# Substitutions in a minibinder against an ASCH domain-containing protein

The target was an ASCH domain-containing protein from Aspergillaceae.

Target sequence: MKSTSDIFMSIKPEHMQNIASGSKNHEYRSYLLPSSIKHIWFYTTSPIKRIEYVARISPGKIPGEVPNDGGIGNAEFNAGLKESKYGYEILALWEVEDAR

Starting binder sequence: QEDIRWKALVIEFPAKNGESISTEALMELINEVMQLLEEYMGEEEEDDEDEFYVIFDFEDDGYIVFTFNFLENGIKNMPELDEELKKIFKRFLQ

In silico complex, binder last:
Amino acid sequence: MKSTSDIFMSIKPEHMQNIASGSKNHEYRSYLLPSSIKHIWFYTTSPIKRIEYVARISPGKIPGEVPNDGGIGNAEFNAGLKESKYGYEILALWEVEDAR
Amino acid sequence: QEDIRWKALVIEFPAKNGESISTEALMELINEVMQLLEEYMGEEEEDDEDEFYVIFDFEDDGYIVFTFNFLENGIKNMPELDEELKKIFKRFLQ
């Protein structure tokens, strides 16, 4: 059995809410994730300070590969106006149940 | 000024005496680590694209590997952060 790596990413509360509402359908970052990483565990920063959601993601996309569908940040990314170099589509989202 | 660069800090810990860490304890460990990293990131601009991240992996040889990735200039007081990380890991991975 092969082990897989998971990634934990910080995210500000307003952006996490935009993902949860569906207004934001891509997460933009400056680093390229190996294609073996399929999920992001989102740590929502202050005042939340906990892992709230897990997302299944696409491989990294470059400008021009993201749909111009009105999702927050998509048009800016495709226009090269964001500093981020890669966009990851949120393919599915699960709220982490409070197991503690 | 120089380009902003990512730094990686890799910490390896043996699993506690051959015992598996519970899912609950693992999540608490990750939350504490992420909270600590947030405290040490300094007063950055309101840019949500250059936060920090951690890659977590279980190795077949019984080690847990944490790779911490953060902006080079975003962490204040790195020696203190290193010491605090070691304290957290000792509490959870003994």

Nothing was measured here, and every structure and outcome below is a computed prediction.

## E46Q+E49D

In the predictions, E46Q+E49D appeared roughly neutral against the starting design, which remained the baseline. Both substitutions lay in an acidic binder loop. Q46 only grazed target K12, while position 49 exchanged a salt bridge with target K82 for a hydrogen bond to target S84, perhaps an even trade.

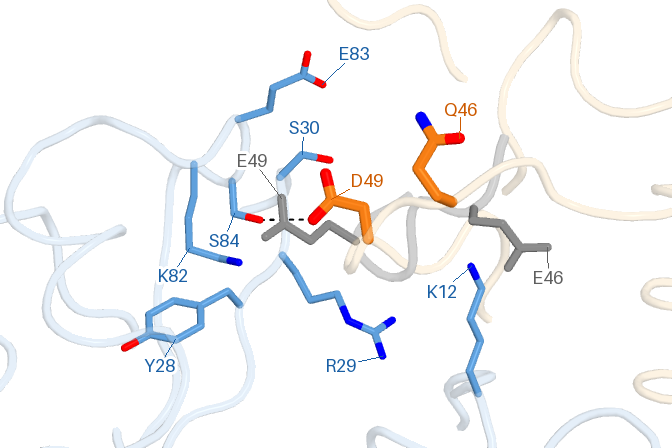
E46Q+E49D near target K12, K82 and S84, with old side chains in gray, new ones in orange and target residues in blue. Only one of the repeated predictions is pictured each time, with dashes for its possible hydrogen bonds; the text follows the consensus of the predictions, so the two can differ.

## E49D

E49D alone had essentially no effect on predicted binding. The shorter side chain left target K82 and settled against target I11 and K12, hydrogen-bonding to the K12 backbone. Aspartate had found a different partner in the previous variant, suggesting an adaptable loop.

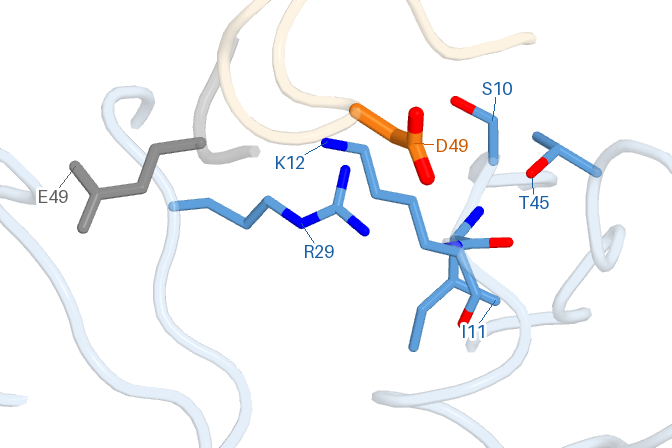
E49D near target I11, K12 and R29, with the old binder overlaid on the new pose.

## V54I

Computed affinity following V54I turned out about the same. This position in the binder's second strand paired with target F8 through a backbone hydrogen bond, which isoleucine preserved. Both residues are β-branched and generally suit strands.

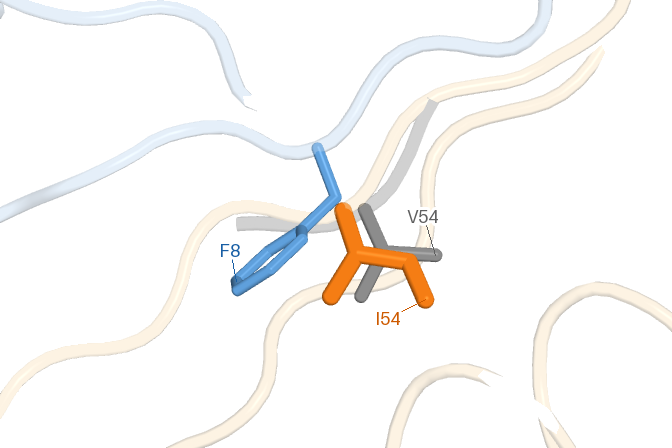
V54I beside target F8.

## N31G+Q35I

Our calculations indicated that N31G+Q35I was roughly neutral toward complex formation. These positions in the binder's first helix lost their hydrogen bonds to the target backbone at I51 and K49, although I35 still rested against target Y43. A new contact between binder M27 and target F8 may have helped compensate.

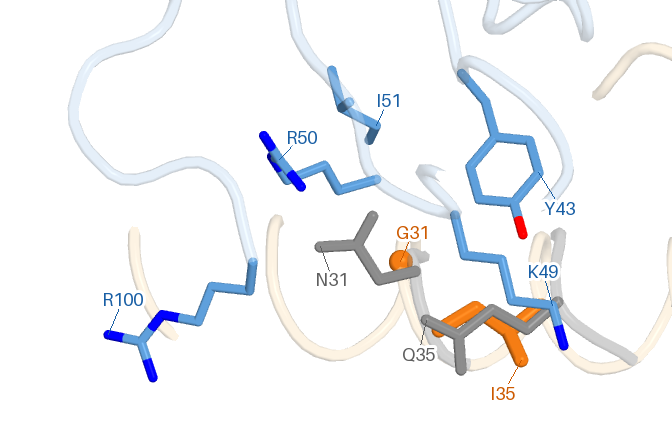
N31G+Q35I near target Y43, K49 and I51.

## D47N

For the D47N variant, binding was expected to be on par with the baseline's. In the binder loop, D47 had sat near another negative charge, target E83, which the neutral asparagine only brushed. Relieving repulsion can help, but this pair apparently cost little.

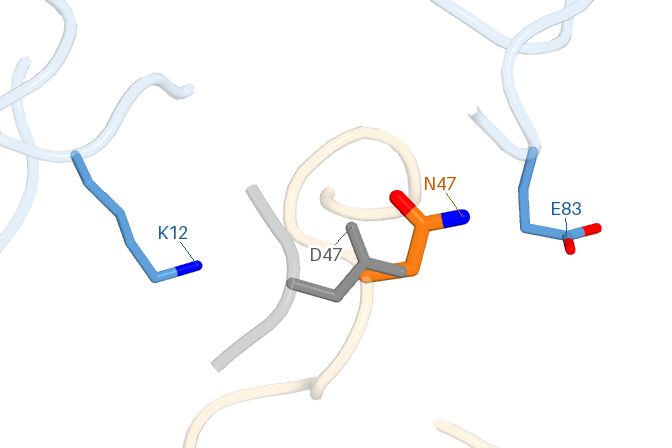
D47N near target K12 and E83.

## M27L+E51D

As modelled, M27L+E51D appeared to make little difference, so the starting design was still the baseline. In the binder helix, L27 kept contact with target W41 but lost target I51. In the loop, the shorter D51 gave up a hydrogen bond to target S10. Neither lost contact seemed essential here.

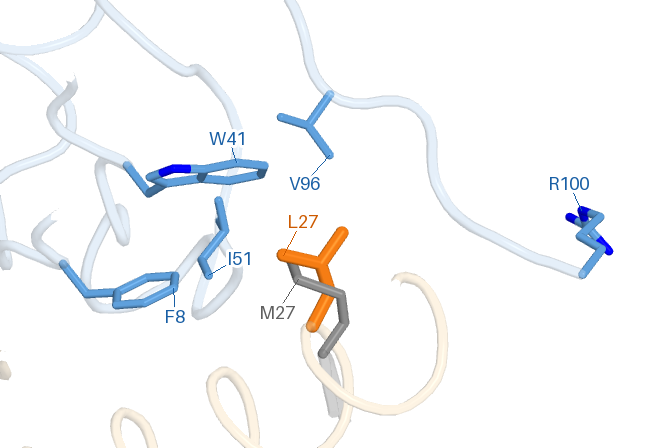
M27L near target F8, W41 and I51.

## I30M

I30M improved predicted binding, and this variant became the baseline. In the binder's first helix, isoleucine had touched target F8 and I51, whereas methionine kept only F8. Binder F58 also lost a backbone hydrogen bond to target S3, as it had in several neutral variants. The contacts alone did not explain the gain, though a flexible, unbranched side chain may have fitted the aromatic ring better.

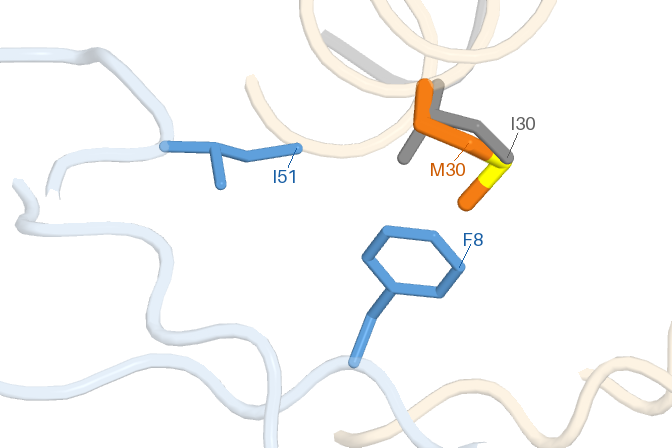
I30M beside target F8 and I51.

## Q35K

Following Q35K, predicted affinity stayed near that of the new I30M baseline. This helix position lost its hydrogen bond to the backbone of target K49, but lysine lay against target Y43 and K49. Glutamine, isoleucine and lysine all reached Y43, which may explain the tolerance.

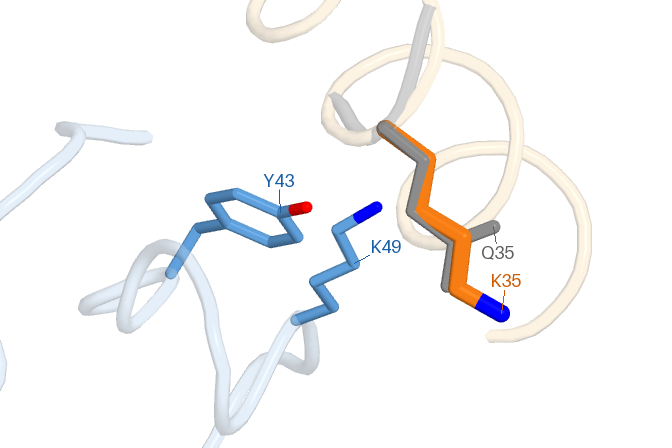
Q35K beside target Y43 and K49.

## E49V

The calculations indicated that E49V neither favored nor disfavored the complex appreciably. In the I30M baseline, binder E49 hydrogen-bonded to target H15 and R29 and formed a salt bridge with target K24, but also approached the negative target E27. Valine made no lasting contact, so lost attraction and relieved repulsion may have balanced.

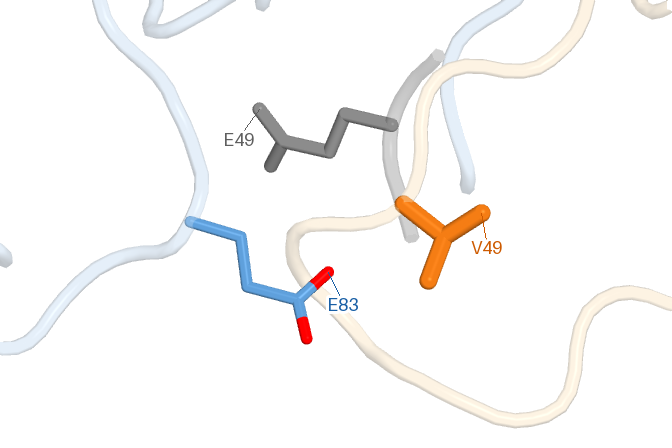
E49V near target E83, with the old binder overlaid on the new pose.

## E45Q

The E45Q variant was expected to bind about as well as the baseline. This binder loop position went from skimming target K12 to forming a backbone hydrogen bond with it. An added bond in a flexible loop need not pay, since it competes with bonds to water.

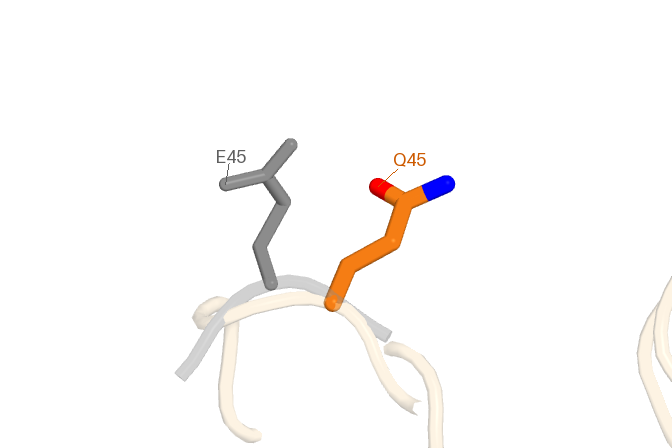
E45Q, with no target residue close enough to be drawn.

## E46G+D60I

In the predictions, E46G+D60I appeared about neutral. Binder position 46 hardly reached target K12 before or after. Just beyond the second strand, I60 lost the contacts D60 had made with target M1 and K2, and the strand lost hydrogen bonds to target S5 and D6. The contacts did not reveal why these losses were tolerated.

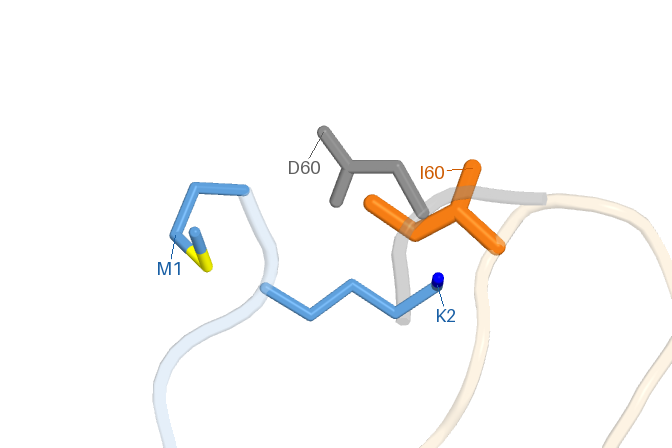
D60I near target M1 and K2.

## F52H

F52H had little effect on modelled binding. Just before the binder's second strand, histidine kept the backbone pairing with target S10 but lost phenylalanine's contact with target Y43. New packing, including binder L26 against target F8, may have offset that loss.

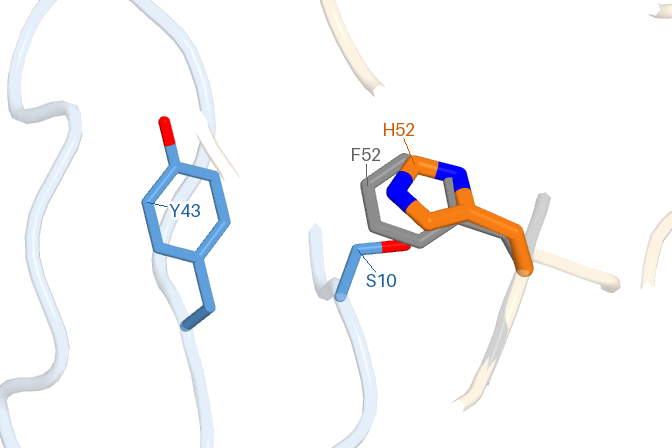
F52H beside target S10 and Y43.

## D50K

Predicted affinity following D50K turned out largely unchanged. Binder D50 had leaned on target R29 and hydrogen-bonded to target S30, while lysine merely grazed target S10. Tolerance of a charge reversal again suggested that this loop's individual polar contacts contributed little.

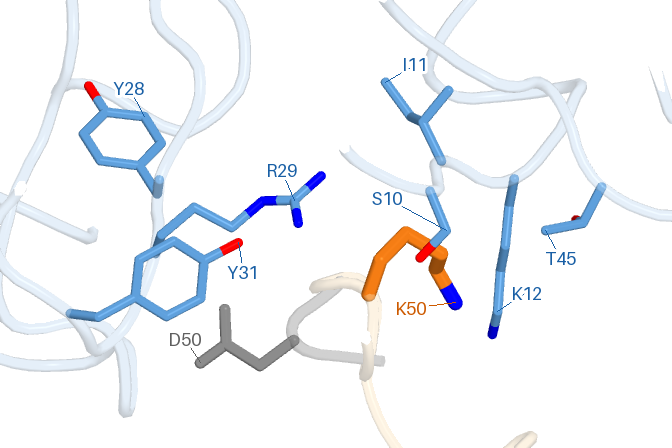
D50K near target S10, R29 and Y31.

## Y53F

Our calculations indicated that Y53F was essentially neutral toward complex formation. On the binder's second strand, phenylalanine retained tyrosine's packing against target I7, M9 and Y31. The ring therefore seemed sufficient for this hydrophobic patch without the hydroxyl.

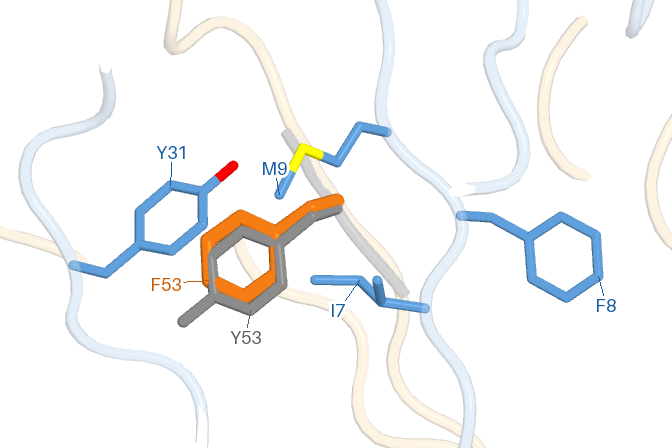
Y53F beside target I7, M9 and Y31.

## F52P

For the F52P variant, binding was expected to be stronger than the baseline's, and the substitution was carried forward with I30M. Proline lacks a backbone amide hydrogen, and the position lost its hydrogen bonds to target S10 along with its contact with target Y43. Elsewhere, binder L26, M27 and D48 gained contacts with target F8, V96 and I11, respectively.

Histidine had also shed Y43 and brought L26 onto F8 without benefit, so those changes were unlikely to be the whole explanation. Proline's rigid ring may instead have steadied the entry into the strand.

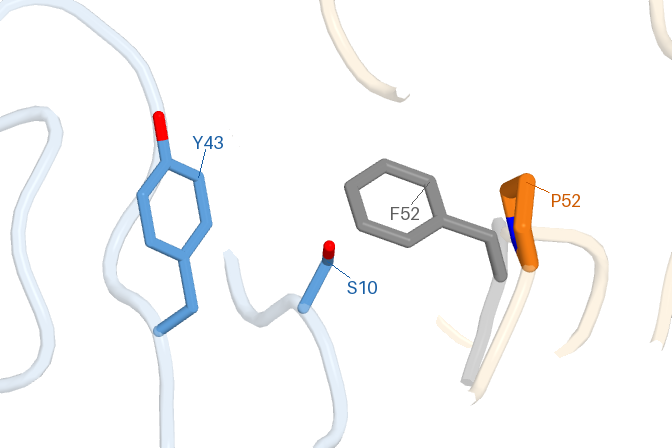
F52P beside target S10 and Y43.

## F56L+E59Y

As modelled, F56L+E59Y appeared to boost binding, and both substitutions joined the baseline. On the binder's second strand, L56 kept the backbone pairing with target D6 and restored packing against target F8, which F56 had lost with F52P. Y59 lay against target M1 and K2, whereas glutamate had only skimmed target S3.

Between them, binder D57 gained a salt bridge with target K2, and binder F58 paired with the backbone of target S3. Closer strand pairing plausibly helped, but neither substitution was tested alone, so neither could take the credit.

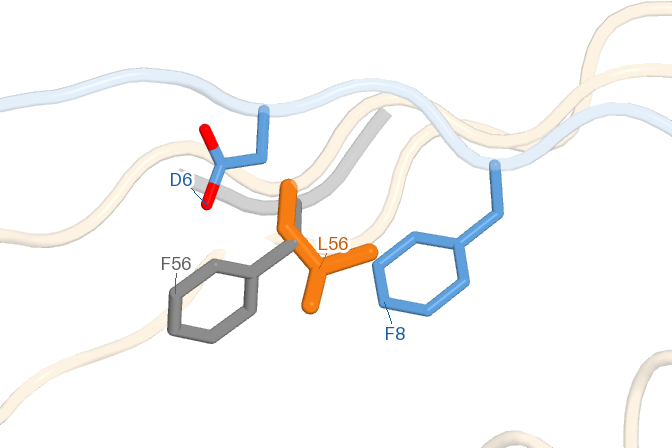
F56L beside target D6 and F8.

## E49D on the I30M+F52P+F56L+E59Y baseline

E49D again had almost no effect on predicted binding and was not kept. This binder loop position stayed against target R29 and moved its hydrogen bonding from target S84 to S30, apparently another even exchange.

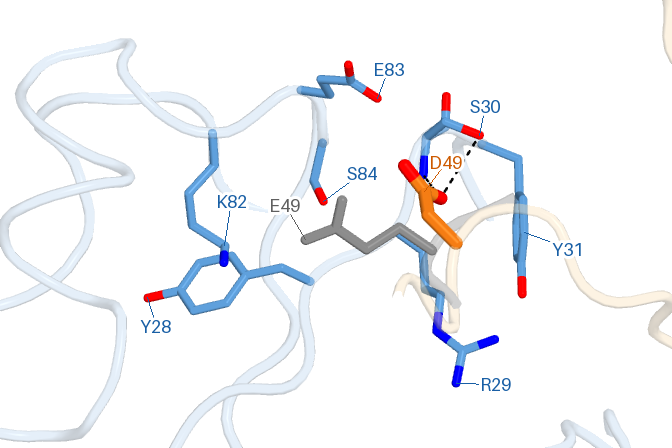
E49D near target R29, S30 and S84.

## The final design and what the target wants

The best design carried I30M+F52P+F56L+E59Y. It fared far better than the starting design in the predictions, and its interface was modelled with confidence.

Final binder sequence: QEDIRWKALVIEFPAKNGESISTEALMELMNEVMQLLEEYMGEEEEDDEDEPYVILDFYDDGYIVFTFNFLENGIKNMPELDEELKKIFKRFLQ

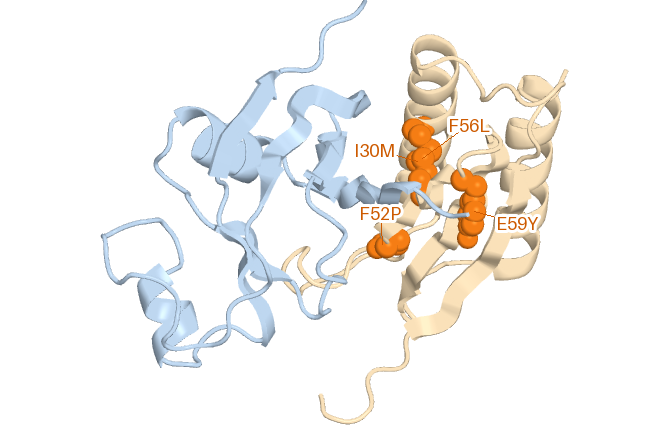
The whole final complex, with the target in pale blue, the binder in pale orange and the side chains that differ from the start as orange spheres.

The predictions favored a binder strand paired with the target's N-terminal segment. Binder V54, L56, F58 and D60 made backbone hydrogen bonds along the target from F8 to M1. An aromatic ring at binder position 53 suited target I7 and Y31, and either valine or isoleucine served at 54. Leucine at 56 and tyrosine at 59 were favored together, with the acidic D57 meeting target K2.

On the binder helix, the favored design placed flexible hydrophobic side chains, M30 and M34, against target F8, and M27 against target W41 and I51. Binder E38 hydrogen-bonded to target Y43 and S46, although, like M34, it was never varied. Just before the strand, the predictions preferred proline at binder position 52.

No variant was predicted to be clearly worse, so there was little evidence against any particular side chain. The thing to avoid was relying on individual charges or hydrogen bonds in the binder loop from 45 to 51, where every variant came out roughly neutral. The predicted gains came from the helix face over target F8, the entry to the pairing strand and the strand itself.